A phenylalanine in a surface loop of the target, a transposase, lies at the center of this binding site. Around it runs a mostly nonpolar patch, bordered by charged side chains and exposed backbone.

Target sequence: MNSIPVPHRIGEPQVQADFAPGTLDERLVDRLSRFLEEAEPVLFSPGTVPDPFSDSQDMFVRVGIMTDGTWVWQLAWADYVKYHRVAPPSEFLDHIISLNFTAPELTIERTLEIAEAEGLPLPE

Starting binder, a 68-residue minibinder: QRPEFAFRIPREIHRKYNEFWDDKDGGGEANAETIREFLEKVGEIDPPAAERLEPYLEQFIAYLEALQ

Co-folded model of the target and the binder:
């Protein structure tokens, strides 16, 4: 079990919780991981951190903050899903299913509102 | 988390980053070599976007190299 940041609704507190690899239906992996990485980037960084689900010191996951206008999550979740089949919280997965795995386009103004609501830096 | 090295990019440029990540089979460490390779890939497809990204990516590379 690995304690990692939980995807959360905009404005709700960010918490960490334990998640397990191999818990996501294999048929959902590609669609879910693509949704998680193709949504709106609130904050981009080209950095990486060690993969908490890997035994290898040579494996890394991406960083960054994503949103679909309703939820906020770390980009690493696309990697947890793709490489380890880690199931996200069921409420979040049900939400993504209701969107048919398609993240809406957001205006720049909405993205900045979300960044402010989440306490993230507001670049010019 | 370092705010000076995190920034907003267009969704379409982030998609190029996702493609670059997939081409590397994922899991690779961010360093000067991989970040410059990403910048090269952007420059092959969208030179103006690469020009806009370059100063930020080079600044981040300098930060990483200072950490050793």
């Amino acid at each position: 079990m690995n304690s990692i940041p939980v995807p959360h609704r905009i404005g709700e507190p960010q918490v960490q919780a334990d998640f397990a690899p191999g818990t996501l239906d294999e048929r959902l992996v590609d669609r879910l991981s693509r949704f998680l990485e193709e949504a709106e980037p609130v904050l981009f960084s080209p950095g990486t951190v060690p993969d908490p689900f890997s035994d290898s010191q040579d494996m890394f996951v991406r960083v960054g903050i994503m949103t679909d206008g309703t939820w906020v999550w770390q980009l690493a979740w696309a990697d947890y899903v793709k490489y380890h089949r880690v199931a996200p919280p069921s409420e979040f997965l049900d939400h993504i299913i209701s969107l048919n795995f398609t993240a809406p386009e957001l205006t720049i103004e909405r993205t900045l509102e979300i960044a402010e609501a989440e306490g993230l830096p507001l670049p010019e | 988390q370092r705010p000076e090295f995190a920034f907003r990019i267009p969704r379409e440029i982030h998609r190029k980053y996702n493609e670059f990540w997939d081409d590397k089979d994922g899991g690779g460490e961010a360093n000067a070599e991989t970040i410059r390779e990403f910048l090269e890939k952007v420059g092959e497809i969208d030179p103006p976007a690469a020009e806009r990204l370059e100063p930020y990516l080079e600044q981040f590379i300098a930060y990483l190299e200072a950490l050793q």

That phenylalanine is the target's Phe44, and the binder meets it with its opening loop and first helix. Every structure and binding outcome here comes from computation, not experiment. Each round mutates the binder and compares the result with the baseline, the best design so far.

## Round 1: Asn18→Asp

Asn18, in the binder's first helix, rests against the target's Glu37 and hydrogen-bonds to its backbone and to target Arg62. Predicted binding after Asn18→Asp is far worse than the baseline's, and the model cannot place the binder reliably. Aspartate lacks the amide's hydrogen-bond donor and brings negative charge beside Glu37, either of which could be responsible.

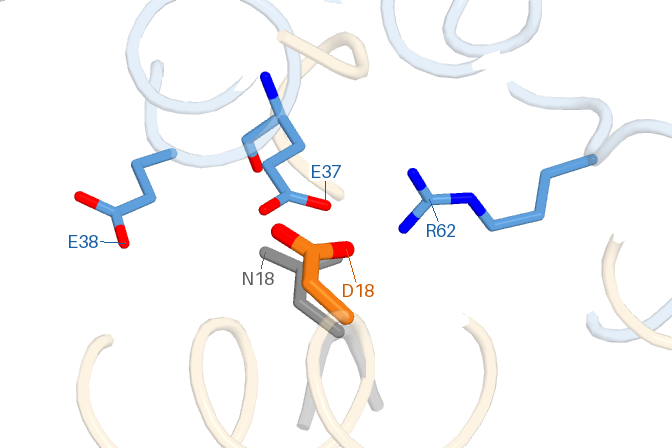
Asn18→Asp laid onto the earlier design's pose, with the old side chain gray, the new one orange, and target Glu37, Glu38 and Arg62 blue. These views use one predicted model apiece and draw its polar contacts as dashes; the discussion ignores those that don't recur across predictions.

## Round 2: His14→Tyr

His14, one turn earlier, nestles among target Pro41, Phe44, Met66 and Leu75. Introduced into the baseline, His14→Tyr is predicted to loosen binding. Tyrosine gains a hydrogen bond to the target's Glu37 backbone but loses Leu75. Binder Arg11 also shifts, trading its packing along target Ala39 to Pro41 for a salt bridge with Glu40. The larger ring probably fits this hollow less well.

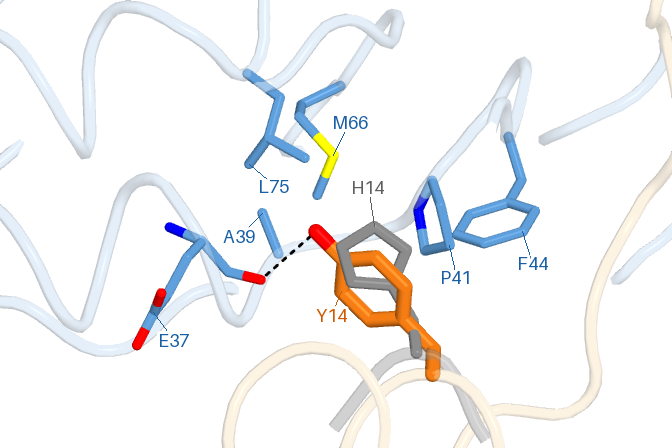
His14→Tyr with target Glu37, Pro41, Phe44, Met66 and Leu75.

## Round 3: Gly26→Ala

Gly26, in the loop after the binder's first helix, only grazes target Tyr83. Taken on its own, Gly26→Ala appears neutral for predicted binding. The new methyl group rests on Tyr83, apparently too small an addition to matter, and the baseline keeps glycine.

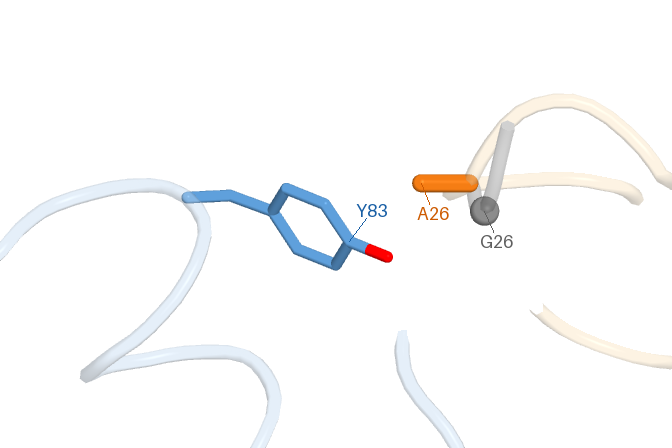
Gly26→Ala beside target Tyr83.

## Round 4: Tyr17→Met + Ala30→Leu

The binder's helical Tyr17 lies against target Phe44 and Arg62. Its loop residue Ala30 sits on target Gly47 and Thr48, with a backbone hydrogen bond to the latter. Together, Tyr17→Met + Ala30→Leu seem to hurt predicted binding badly, and no dependable complex emerges. Losing a flat ring or crowding the loop could each do this, and the pair cannot tell us which.

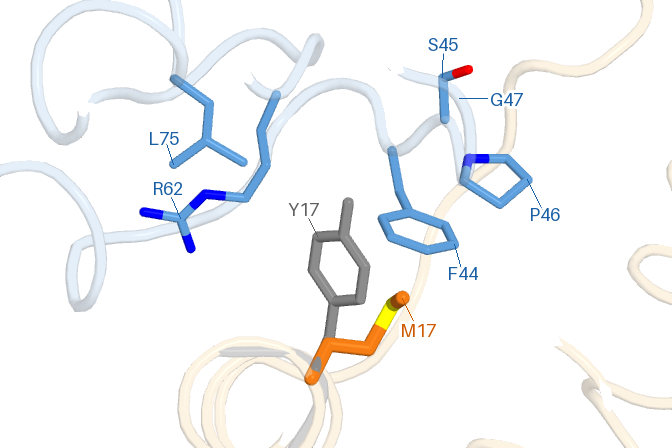
Tyr17→Met with target Phe44, Pro46, Arg62 and Leu75.

## Round 5: Glu29→Arg

Glu29, in the same binder loop, leans on target Phe60. Modelled binding after Glu29→Arg is worse than the baseline's. Arginine hardly reaches that ring, binder Gly27 and Ala30 lose their backbone hydrogen bonds to the target, and Ala30 leaves target Gly47. The substitution may unsettle the whole loop.

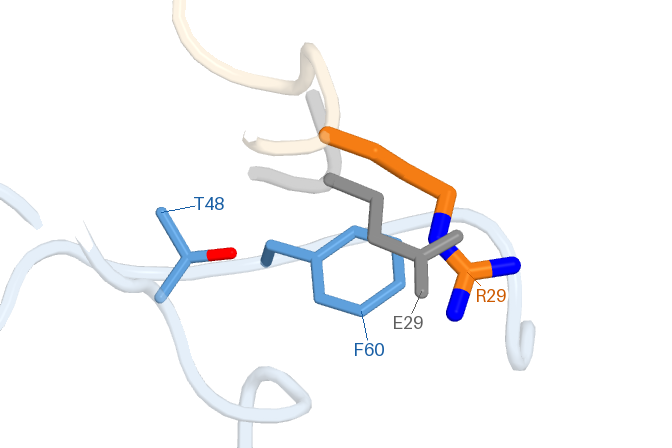
Glu29→Arg with target Thr48 and Phe60.

## Round 6: Phe7→Tyr + Leu57→Val

Phe7, in the binder's opening loop, packs against target Phe44 and pairs with it backbone to backbone. Leu57, in the third helix, touches target Pro46. Built into the baseline, Phe7→Tyr + Leu57→Val is expected to weaken binding. Tyrosine keeps the backbone bond but packs against target Leu43 instead, while the shorter valine makes no lasting contact. Either loss of nonpolar packing could account for the decline.

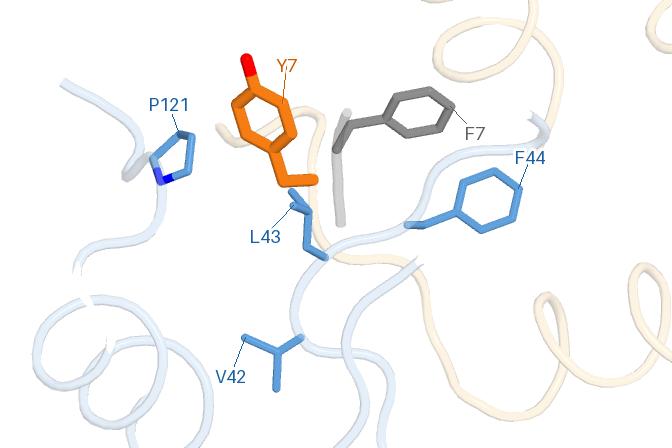
Phe7→Tyr with target Val42, Leu43, Phe44 and Pro121.

## Round 7: Tyr17→Ala

Here binder Tyr17, which covers target Phe44 and Arg62, changes alone. Tyr17→Ala appears to disfavor binding strongly in the model, which finds no convincing placement. A methyl group presumably leaves a gap where the ring met the center of the site.

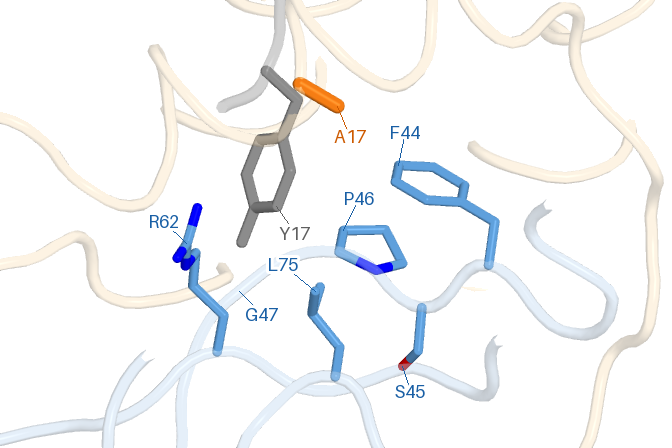
Tyr17→Ala with target Phe44, Pro46, Arg62 and Leu75.

## Round 8: Asp22→Glu

Asp22, in the binder's first helix, forms a salt bridge with target Lys82 but lies near the like charge of target Glu37. Asp22→Glu seems to help predicted binding and joins the baseline. Glutamate keeps the bridge without the close approach to Glu37, although binder Trp21 slips off target Phe60. One extra methylene probably lets the carboxylate reach its partner with less repulsion.

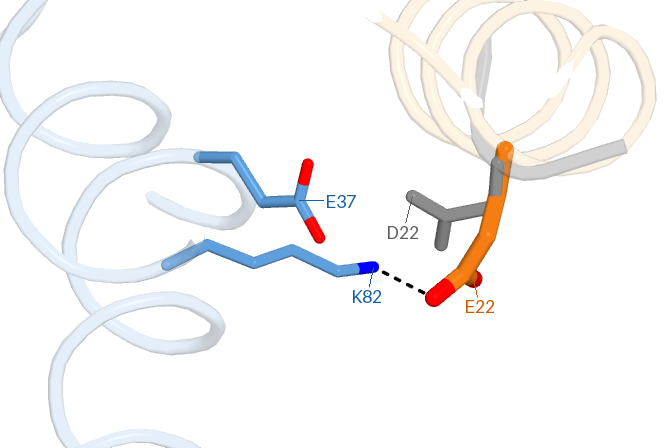
Asp22→Glu with target Glu37 and Lys82.

## Round 9: Glu29→Arg with Glu22 present

In the new baseline, binder Glu29 still rests on target Phe60. Computed binding after Glu29→Arg is far worse than the baseline's. Yet arginine keeps that contact and adds a salt bridge to target Asp58. Binder Trp21 regains target Phe60, while binder Gln1 leaves target Val63. These contacts do not explain so large a drop.

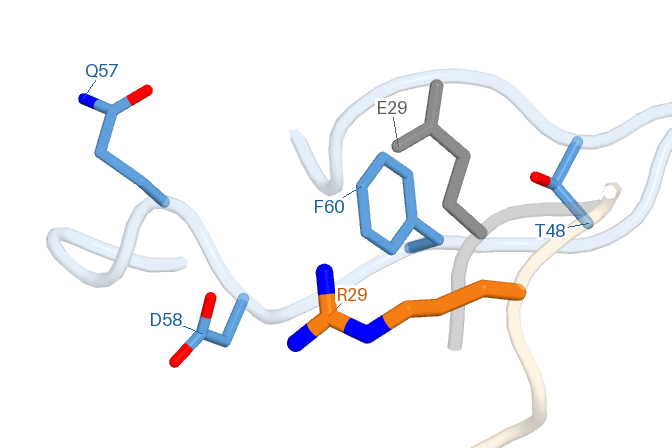
Glu29→Arg with target Thr48, Gln57, Asp58 and Phe60.

## Round 10: Ala30→Pro

Binder Ala30 lies on target Gly47 and Thr48 and hydrogen-bonds to Thr48 through its backbone. Placed in the baseline, Ala30→Pro is predicted to loosen binding sharply. Proline touches both residues but loses the hydrogen bond. Its ring removes the backbone NH and restricts the chain, which likely spoils the loop's close fit.

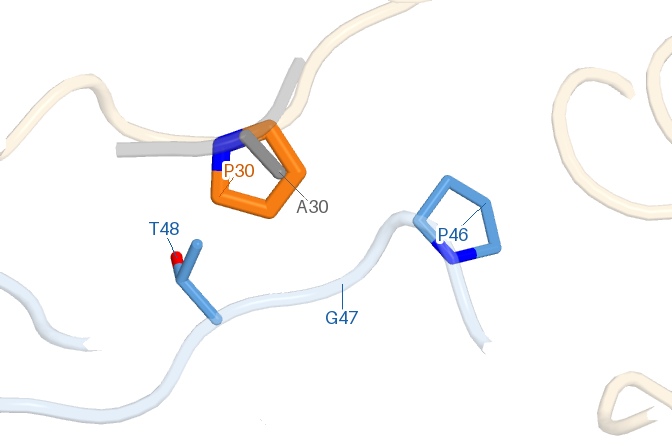
Ala30→Pro with target Pro46, Gly47 and Thr48.

## Round 11: Tyr17→Phe

This mutation removes only the hydroxyl from the binder ring that meets target Phe44 and Arg62. By itself, Tyr17→Phe appears to disfavor modelled binding. Phenylalanine keeps both contacts and adds target Pro46, while among other shifts binder Trp21 loses its hydrogen bond to target Tyr83. The hydroxyl may help position the helix, though it has no evident bonding partner on the target.

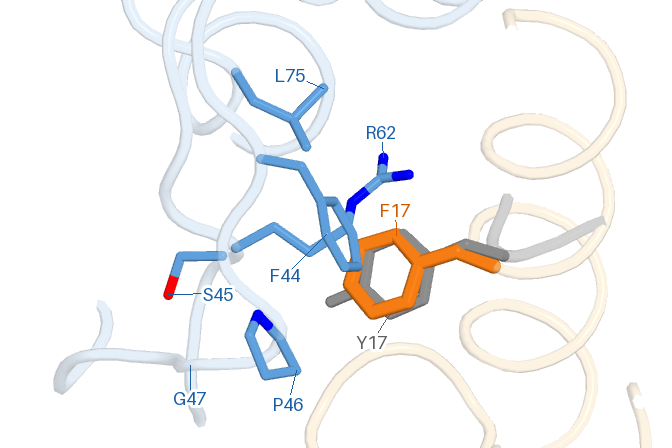
Tyr17→Phe with target Phe44, Pro46 and Arg62.

## Round 12: Asn18→Tyr

Binder Asn18 links the target's Glu37 backbone to Arg62 through hydrogen bonds. Asn18→Tyr seems to hurt predicted binding severely, leaving no trustworthy arrangement of the two chains. Since both a small acid and a large aromatic fare poorly here, the position probably needs a compact group that can donate and accept hydrogen bonds.

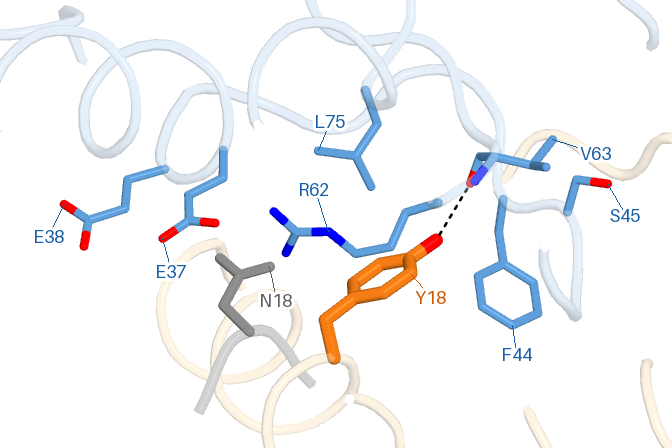
Asn18→Tyr with target Glu37, Glu38, Phe44 and Arg62.

## Round 13: Tyr17→Arg

We return to binder Tyr17 and its seat against target Phe44 and Arg62. Expected binding after Tyr17→Arg is far below the baseline's, and the binder's position is again uncertain. Arginine gives up the aromatic ring and would put positive charge near Arg62, both plausible costs.

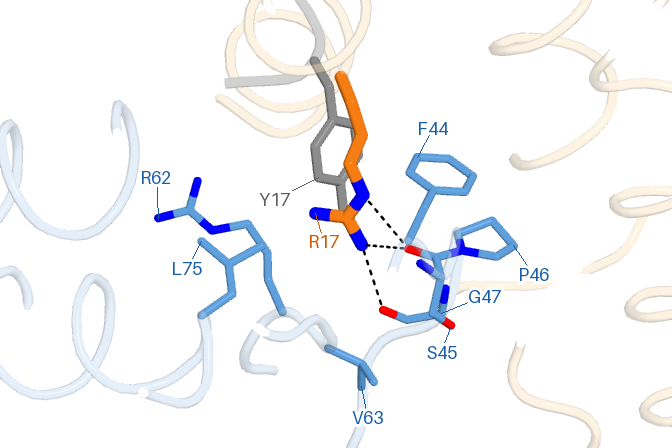
Tyr17→Arg with target Phe44, Pro46, Arg62 and Val63.

## Round 14: Phe5→Val + Ala6→Phe

In the binder's opening loop, Phe5 merely brushes target Phe44 and Ser45, and Ala6 touches target Leu43. Added to the baseline, Phe5→Val + Ala6→Phe is predicted to tighten binding, and both mutations are carried forward. Val5 stays marginal, while Phe6 spreads across Leu43, Phe44 and Ser45. Moving the ring one position along plausibly buries more surface, but neither mutation is tested alone.

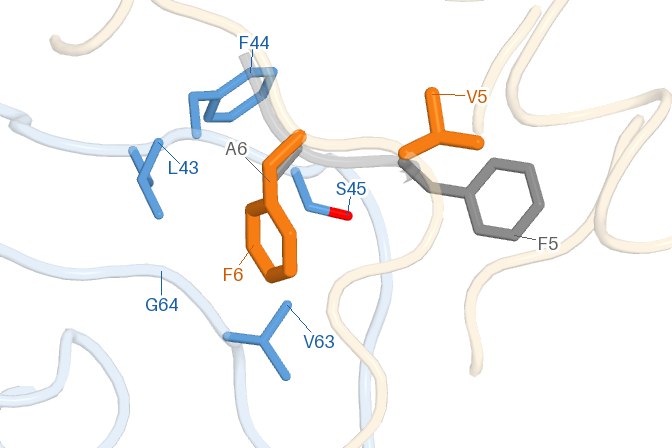
Phe5→Val + Ala6→Phe with target Leu43, Phe44, Ser45 and Val63.

## Round 15: Ala30→Ile

Binder Ala30 still holds target Gly47 and Thr48, with its backbone bonded to Thr48. As a single change, Ala30→Ile appears to disfavor predicted binding heavily. Isoleucine touches only Thr48 and lacks the hydrogen bond, although binder Tyr17 gains one to the target's Pro46 backbone. As with proline, a bulkier residue probably keeps the loop from seating closely.

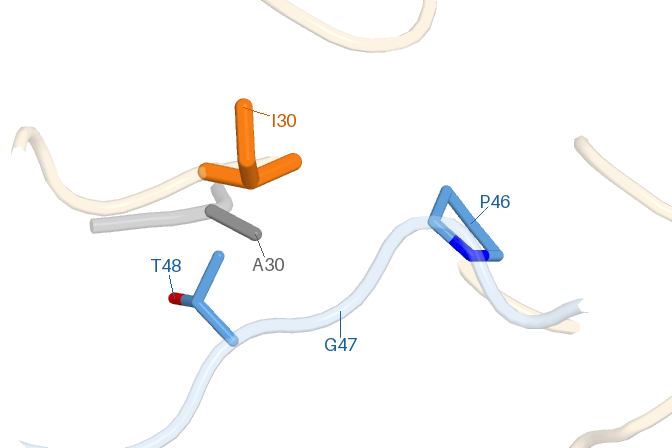
Ala30→Ile with target Pro46, Gly47 and Thr48.

## Round 16: Arg8→Ser

In the current baseline, binder loop residue Arg8 forms a salt bridge with target Glu40 and touches Thr111. Arg8→Ser seems not to matter for computed binding, so arginine stays. Serine gives up both contacts and touches target Pro123. The bridge may be worth little because water competes for charges at the rim of an interface.

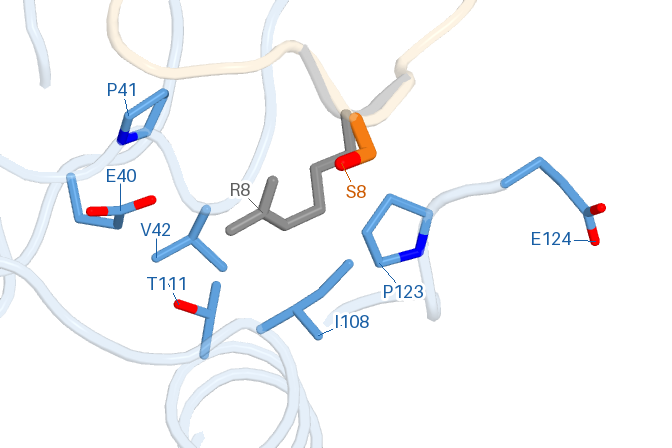
Arg8→Ser with target Glu40, Thr111 and Pro123.

## Round 17: Tyr17→Trp

Binder Tyr17 now contacts target Pro46 as well as Phe44 and Arg62. Predicted binding after Tyr17→Trp is much worse than the baseline's. Tryptophan retains those partners, and binder His14 even gains a hydrogen bond to the target's Glu37 backbone, so the contacts leave the result unexplained. The series suggests a space closely matched to tyrosine's shape and polarity.

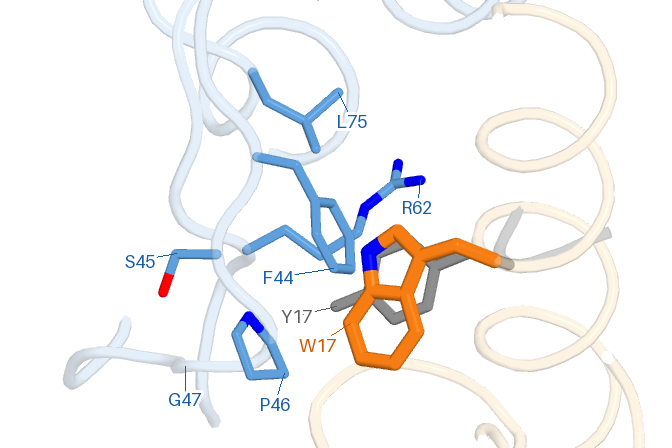
Tyr17→Trp with target Phe44, Pro46 and Arg62.

## Round 18: Glu12→Arg

Glu12, in the binder's first helix, has no persistent contact with the target. Engineered into the baseline, Glu12→Arg tightens modelled binding and is kept. Arginine makes no steady contact either, though binder Trp21 exchanges packing on target Phe60 for a hydrogen bond to Tyr83. The charge reversal may suit the acidic target at long range, but no direct contact establishes a cause.

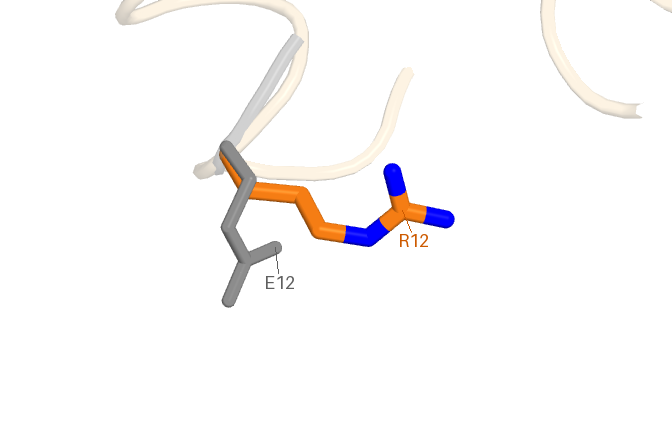
Glu12→Arg, with no target residue near enough to be drawn.

## Round 19: Glu29→Arg with Arg12 present

Binder Glu29 continues to lie against target Phe60. Alone on this baseline, Glu29→Arg appears to disfavor predicted binding strongly. Arginine keeps Phe60 and bridges to target Asp58, but binder Gly27 loses its backbone bond to Phe60 and binder Ala30 its packing on target Thr48. Disturbance of the loop may contribute, though no single lost contact accounts for arginine's result in every background.

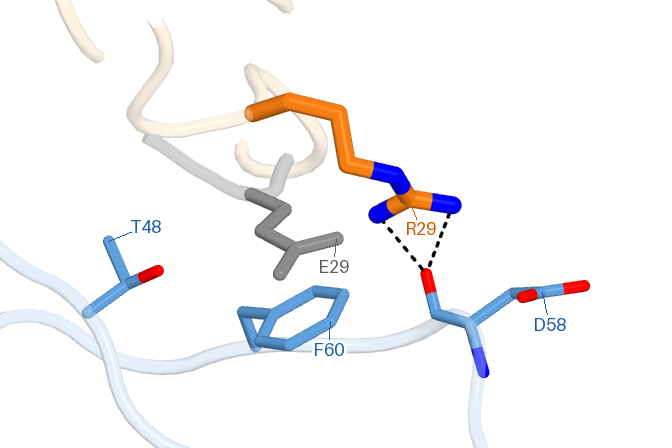
Glu29→Arg with target Thr48, Asp58 and Phe60.

## What the target wants

The best design is the one from round 18, carrying Phe5→Val + Ala6→Phe + Glu12→Arg + Asp22→Glu. It is predicted to bind far better than the starting design, with a confidently modelled interface.

Final sequence: QRPEVFFRIPRRIHRKYNEFWEDKDGGGEANAETIREFLEKVGEIDPPAAERLEPYLEQFIAYLEALQ

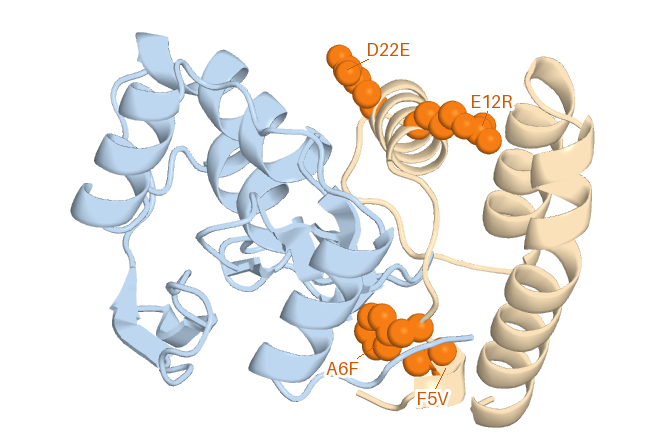
The final complex, with the target pale blue, the binder pale orange, and side chains that differ from the start as orange spheres.

The predictions favor covering the target's Leu43 to Pro46 stretch with well-fitted rings and nonpolar side chains: binder Phe6 (introduced with Val5), Phe7, Ile9, His14 and Tyr17, with Ile35, Leu57 and the binder's own Phe60 on Pro46. Size needs care, since tyrosine outranks every replacement tried at 17 and histidine outranks tyrosine at 14.

At the polar border, they favor a small neutral amide at binder position 18, between target Glu37 and Arg62, and glutamate at 22 to reach target Lys82. Arginine is preferred to glutamate at 12, outside the contact surface. Binder Arg11 bonds to the target backbone and Trp21 to target Asp79 and Tyr83, but neither is mutated, so their importance is inferred from structure alone.

The binder's middle loop appears to need a close approach, with Gly27 and a small Ala30 bonded to the target. Positions 8 and 26 tolerate the changes tried. The predictions argue against proline or bulk at 30, arginine at 29, and acid or bulk at 18, and they give no reason to trade an existing fit for an extra salt bridge.